The starting design is a nanobody that rests against an edge of the LytTR-type domain of Streptococcus agalactiae LytR, spanning a loop, a strand and the C-terminal helix.

The target sequence is: LTLTLSDRSVVVKMQDIVAASVEDGELTVSTVQKTYTIRKTLNWFKSRAVAPYFLQIHRNTVINLEMIEEIQPWFNHTLLLIMSNGEKFPVGRSYLKDLNEHLTM

The starting nanobody is: QVQLVESGGALVQPGGSLRLSCAASGFSIDTGWSRWYRQAPGKEREWVAGIIGSPGIISYEDSVEGRFTISRDDARNTVYLQMNSLKPEDTAVYYCTKFQYDDSTDIWKTYWGQGTQVTVSS

Structure prediction before any mutation:
């Protein structure tokens, strides 16, 4: 996966990606070591980062299933994901079914 | 008491093969996800292979795909990593992990083994 920053391009291996999330028109792609921010959408990320371990868990967030460290109960019958790099992501209510299917598969 | 114990690490020459084993004990229900990680000296720990579910979705890190095979033997509560065509860059401590529901806390947790050393030296 090639990320185009303002002054250069960076190649990031898909398996190193922990999560990708969008806020205010900026996509943040995080790994264990570094975080990259680019002006792209979540749909752009999903079309480029095609792998069986990526799962959308919120309207604005995709995570790597192989990088989940812990899952806890969260507010309003949802879940909180704790990733291997320490990042935490609440699971959106409409995304719980897909996650639960992976957990019980 | 939950335990994961890796075995099978050794010194081998390039091109050789090893089979790592990860024996699991103490889980009341073994429905979790299995993963292998490795950590070379001075480097970050990296994911190598994983099984999500059962029979599961199997995935590999790019540099090992085609050379390594992850598998499970549910009757023995053991996960394997068959490593063929080994290269010096595969030298690392290899860890197995289990991502498993803990019904006493209602939390899914990752459990780690102690690691087994694999050394590939010319």
């Amino acid at each position: 996966l090639t990320l185009t920053l303002s002054d250069r391009s960076v190649v990031v291996k898909m398996q190193d990606i922990v999560a990708a999330s969008v806020e205010d028109g900026e996509l943040t792609v995080s790994t264990v070591q570094k975080t990259y921010t680019i002006r792209k959408t979540l749909n752009w990320f999903k079309s480029r980062a095609v792998a069986p371990y990526f799962l959308q868990i919120h309207r604005n967030t995709v995570i790597n299933l192989e990088m989940i460290e812990e899952i806890q109960p969260w507010f309003n019958h949802t879940l909180l994901l704790i990733m291997s790099n320490g990042e935490k992501f609440p699971v959106g209510r409409s995304y719980l079914k897909d996650l639960n299917e992976h957990l019980t598969m | 008491q939950v335990q994961l114990v890796e075995s099978g690490g050794a010194l081998v020459q390039p091109g050789g093969s090893l089979r790592l084993s990860c024996a699991a004990s103490g889980f009341s229900i073994d429905t979790g996800w299995s993963r292998w990680y490795r950590q070379a000296p001075g480097k970050e720990r990296e994911w190598v292979a994983g099984i999500i579910g059962s029979p599961g979705i199997i995935s590999y890190e790019d540099s090992v795909e085609g050379r390594f095979t992850i598998s499970r033997d549910d009757a023995r509560n053991t996960v394997y990593l068959q490593m063929n065509s080994l290269k010096p860059e595969d030298t690392a401590v290899y860890y197995c992990t289990k991502f498993q529901y803990d019904d006493s806390t209602d939390i899914w947790k990752t459990y780690w083994g102690q690691g087994t050393q694999v050394t590939v030296s010319s």

Numbering runs sequentially along each chain. Binder W33 and I52 cover target L65, while binder R35, Y37 and W47 surround target E66. In CDR3, W108 and T110 pair through their backbones with the target strand at I71 and E69. Every structure, gain, loss and neutral result here is computed rather than measured.

The first trial combines W33->I, I52->R, P55->R and Q100->H, and the modelled interface improves. The smaller I33 still contacts target L65 and L103, while R52 takes over the hydrogen bond to the target's H102 backbone and adds one to its P52 backbone. Binder R55 reaches target M105, and binder G32 and S54 form backbone bonds with target L103 and T104. H100 makes no lasting contact. Individual contributions cannot be separated, and all four mutations pass into the reference, the best design so far.

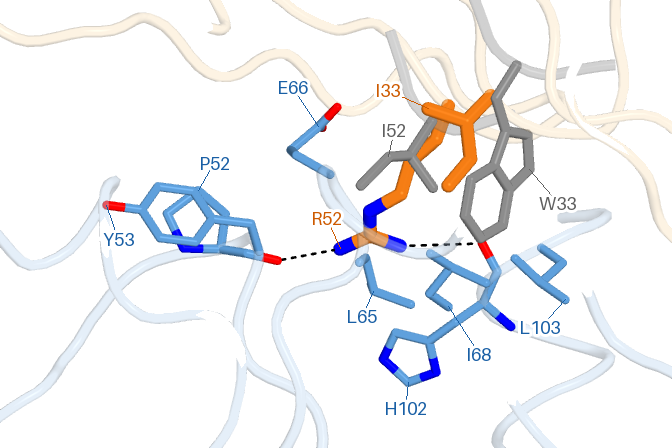
I52->R and W33->I are shown near target P52, L65, H102 and L103, with old side chains gray, new ones orange and target residues blue. Only one of the repeated predictions is pictured each time, with dashes for its possible hydrogen bonds; only those that persist from model to model count as bonds in the text.

With Y101->L and D106->G, the modelled interaction is essentially unchanged. Binder position 101 has no stable partner, and position 106 only grazes target I71 and P73 with either residue. The reference stands.

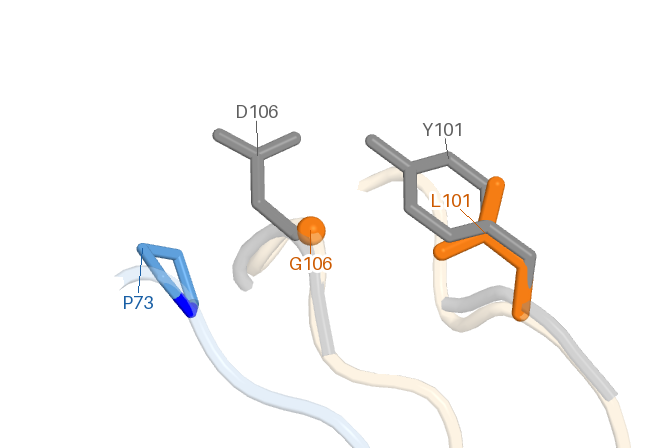
D106->G and Y101->L are shown with target P73.

I33->S with R55->P is far inferior by the score. No reliable binding pose emerges. Serine probably cannot replace isoleucine's hydrophobic cover of target L65 and L103, although removing the arginine beside target M105 may also matter.

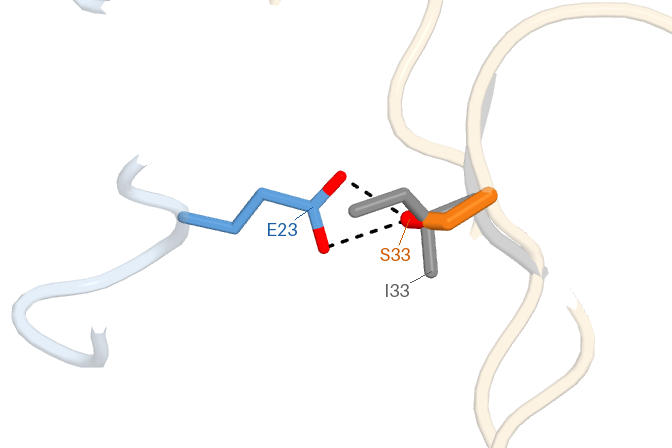
I33->S is shown with target E23, the old binder superimposed on the new pose.

After I33->M and R35->K, the modelled interaction gets much weaker, and the nanobody's placement is uncertain. In the reference, R35 forms a salt bridge with target E66 and hydrogen bonds to the target backbone at L65, E66 and I68. Lysine keeps the charge but lacks the branched guanidinium group that this network plausibly needs; methionine may add a cost of its own.

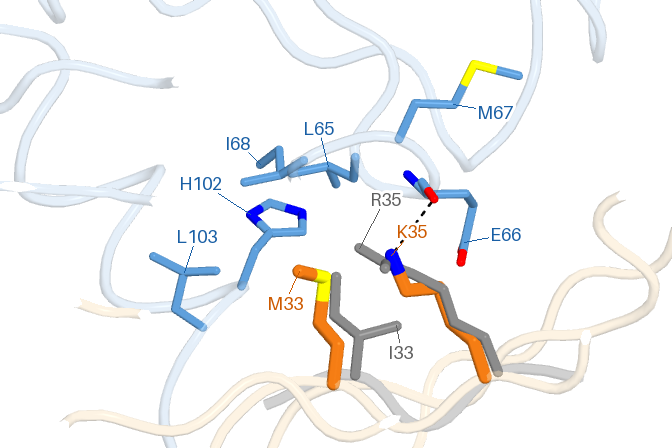
R35->K and I33->M are shown with target L65, E66, I68 and L103.

The next trial introduces R52->I and I58->T, and the modelled interface deteriorates. Isoleucine lies against target Y53, L65 and E66 but cannot reproduce arginine's hydrogen bonds to the target backbone. That loss is the likelier cause, since binder position 58 remains peripheral.

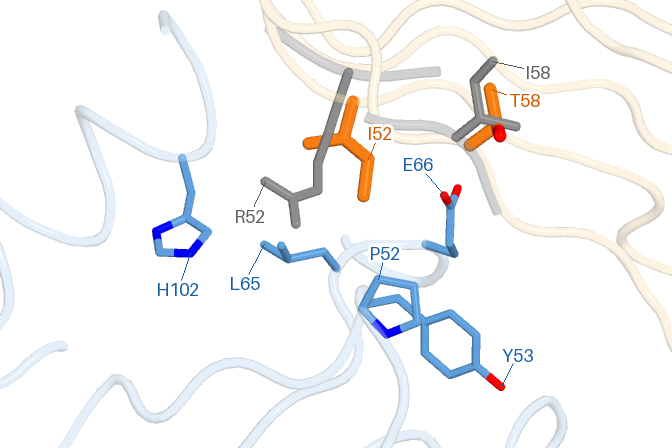
R52->I and I58->T are shown with target P52, Y53, L65 and H102.

Together, D30->S, S54->R, D106->G and K109->R leave the design level with the reference, which is retained. Binder R109 gains a salt bridge to target E70, while R54 keeps the backbone pairing with target T104 but loses serine's additional hydrogen bond. These effects may offset each other.

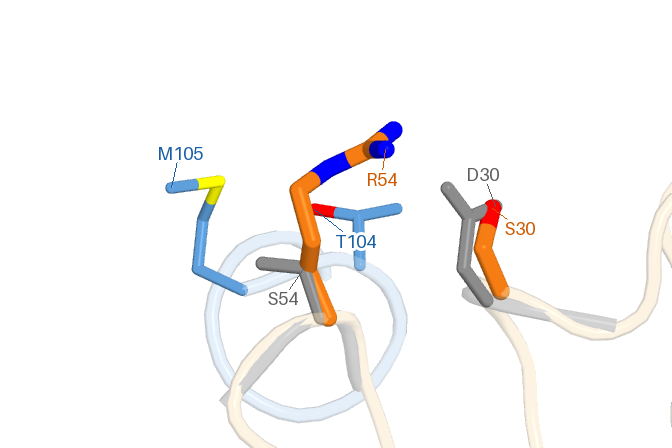
S54->R and D30->S are shown with target T104 and M105.

Y101->L, D106->G and K109->R make the modelled interaction slightly stronger. Where K109 only brushes target E69, R109 pairs with the carboxylate of target E70. The other two mutations are neutral as a pair, so this salt bridge probably supplies the gain, though it brings no net benefit in the preceding combination. All three enter the reference.

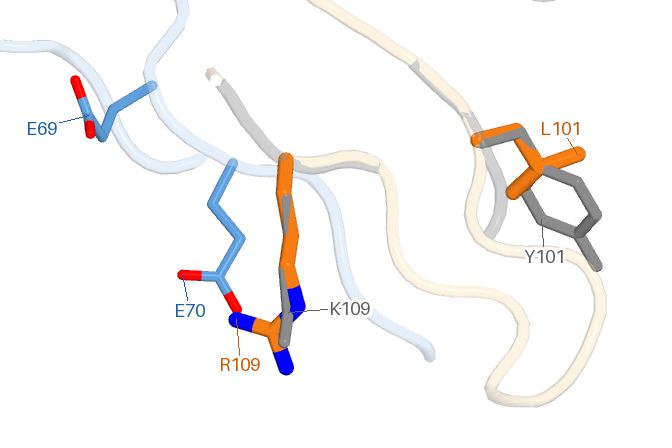
K109->R and Y101->L are shown with target E69 and E70.

With R52->L and S59->Y, the modelled interface deteriorates sharply, leaving no dependable pose. Leucine cannot donate arginine's hydrogen bonds, and tyrosine may be too bulky where binder S59 bonds to target E66.

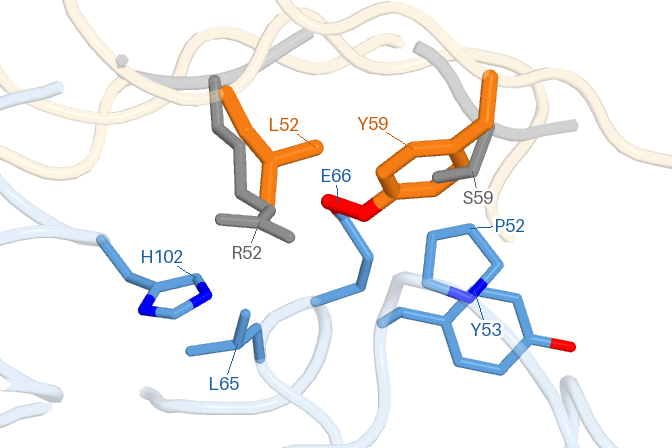
R52->L and S59->Y are shown with target P52, Y53, E66 and H102.

The design carrying S54->R and F99->L is slightly superior by the score and becomes the reference. The contacts do not explain why. Binder L99 touches only target I68, whereas phenylalanine also reaches target E69, E70, I71 and L103, and binder R54 keeps just the backbone pairing with target T104.

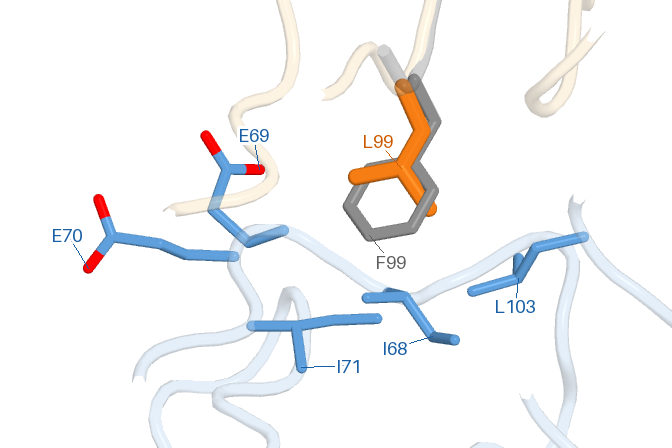
F99->L is shown with target I68, E69, E70, I71 and L103.

R52->A, G53->Y and L99->Y greatly weaken the modelled interaction, and the pose cannot be trusted. Alanine removes the arginine's hydrogen bonds, while tyrosine may crowd the space where binder G53 skirts target L103 to M105. The effect at binder position 99 is not separable.

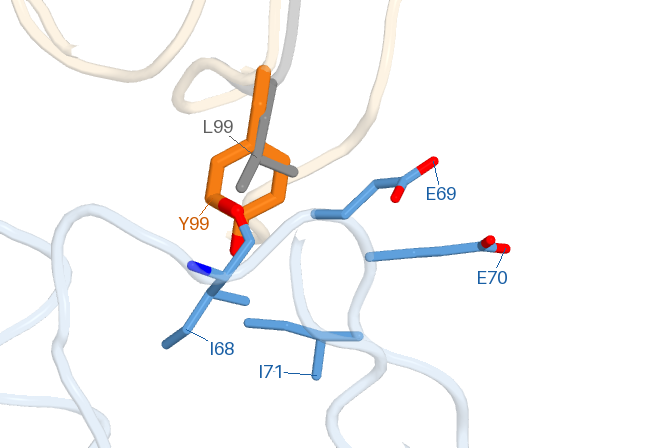
L99->Y is shown with target I68 to I71, the old binder superimposed on the new pose.

The combination of T31->Q and R35->Y is far inferior by the score. Tyrosine rests against target E66 without arginine's salt bridge or backbone bonds, and binder S59 also loses its bond to that glutamate. Stripping these polar partners is a likely cause, although Q31 also loosens the contact with target T104.

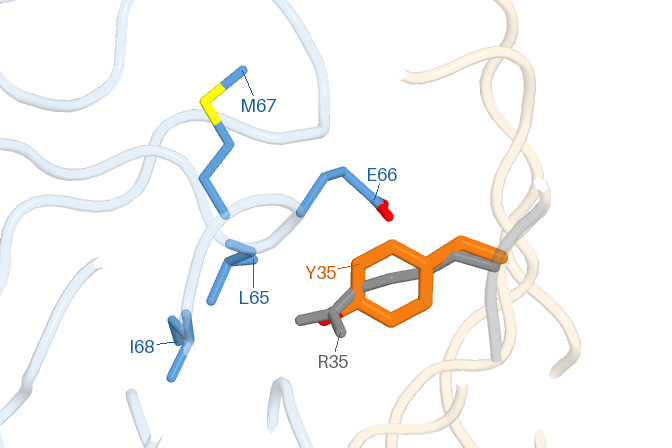
R35->Y is shown with target L65, E66, M67 and I68.

Following S59->M and R109->Y, the modelled interaction gets weaker. Methionine contacts target P52, Y53 and E66 but gives up serine's hydrogen bond, and tyrosine lies against target E70 without pairing with its charge. The salt bridge from binder R35 to target E66 also disappears. Added packing seems a poor substitute for polar bonds at these glutamates.

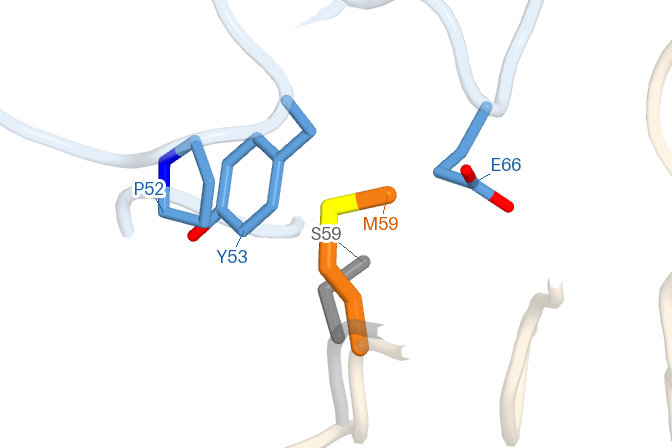
S59->M is shown with target P52, Y53 and E66.

When G32->L, I33->H, W108->Y and T110->Y are combined, the modelled interface deteriorates slightly. Both tyrosines preserve the backbone pairing with the target strand, and binder H33 and R52 gain polar contacts with target E66, which may limit the damage. However, H33 no longer covers target L65, Y108 lacks tryptophan's contacts with target L103 and T104, and binder R54 loses its bond to the latter.

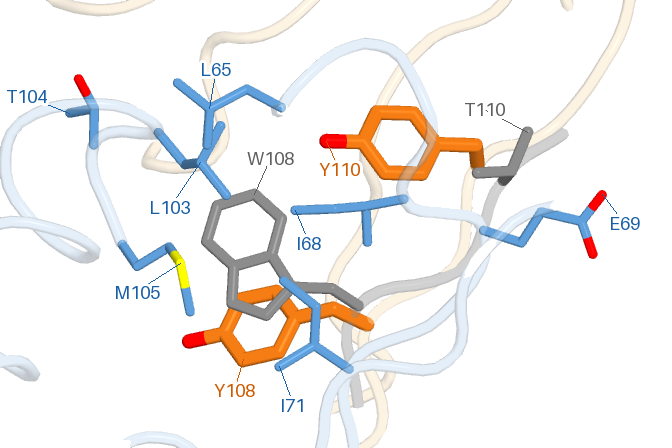
W108->Y and T110->Y are shown with target I68, E69, I71 and L103.

R52->Q, R54->S and R109->W leave the modelled interaction much weaker, with no well-defined pose. Serine at binder position 54 is tolerated in earlier references, so suspicion falls on the shorter, neutral glutamine and on losing the salt bridge to target E70.

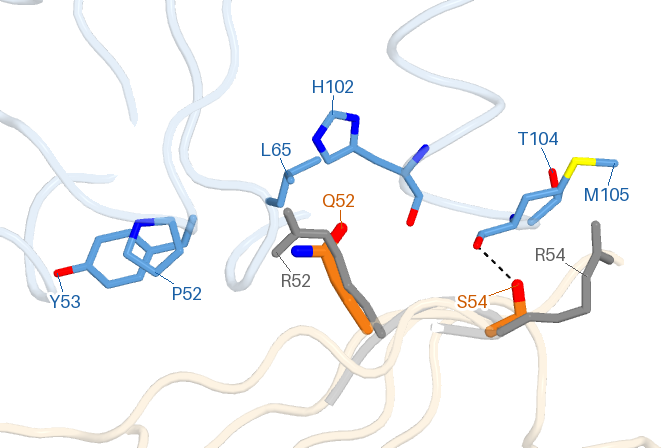
R52->Q and R54->S are shown with target P52, H102 and T104.

With T31->V, I33->Y, R52->Q and R55->Y, the modelled interface deteriorates severely. Glutamine only skims target L65 and H102, without arginine's backbone bonds. Binder Y33 contacts target E66 in place of L103, and V31 loses target T104, although Y55 still meets target M105. Together, these changes suggest a looser hold on the target helix.

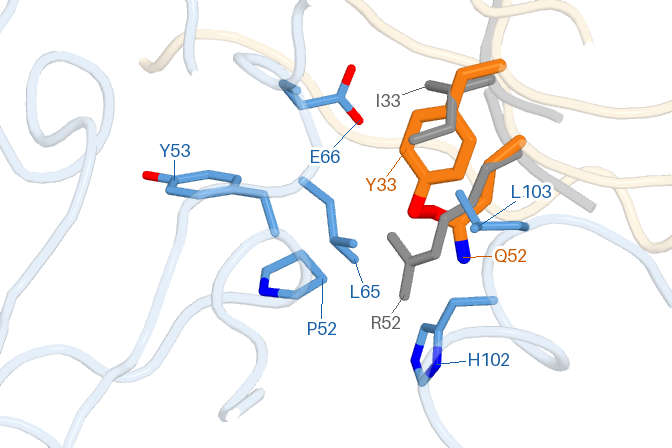
I33->Y and R52->Q are shown with target L65, E66, H102 and L103.

The best design overall carries W33->I, I52->R, S54->R, P55->R, F99->L, Q100->H, Y101->L, D106->G and K109->R. It is far superior to the start by the score, and its interface is predicted with confidence.

Its sequence is: QVQLVESGGALVQPGGSLRLSCAASGFSIDTGISRWYRQAPGKEREWVAGIRGRRGIISYEDSVEGRFTISRDDARNTVYLQMNSLKPEDTAVYYCTKLHLDDSTGIWRTYWGQGTQVTVSS

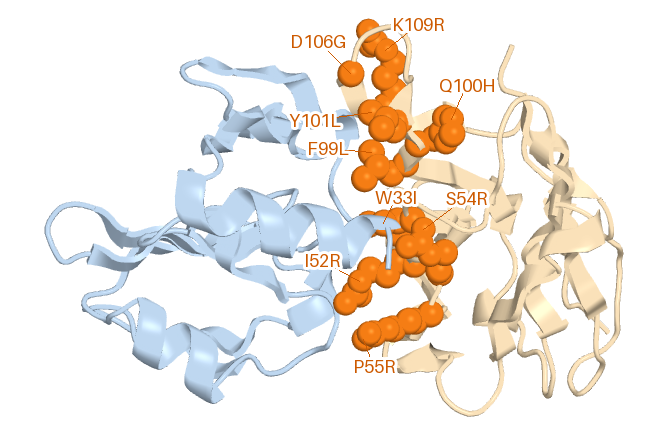
The whole final complex is shown with the target pale blue, the binder pale orange and side chains that differ from the start as orange spheres.

For this target, the predictions favor a binder that satisfies exposed backbone and acidic side chains around a small hydrophobic patch. Arginine is preferred at binder position 35, for target E66 and its loop, and at position 52, for the target backbone at P52 and H102. Every design replacing either arginine fares worse, though always alongside other mutations. Binder Y37, W47 and a small, polar S59 complete the site around target E66, and binder R109 appears to help modestly at target E70. Hydrophobic I33 and W108 on the binder cover target L65, I71 and L103, while the binder backbone at 32, 54, 108 and 110 bonds to the helix and strand. The predictions argue against shortening or neutralizing the central arginines, trading polar bonds to the glutamates for bulk, or giving up the hydrophobic cover at binder position 33.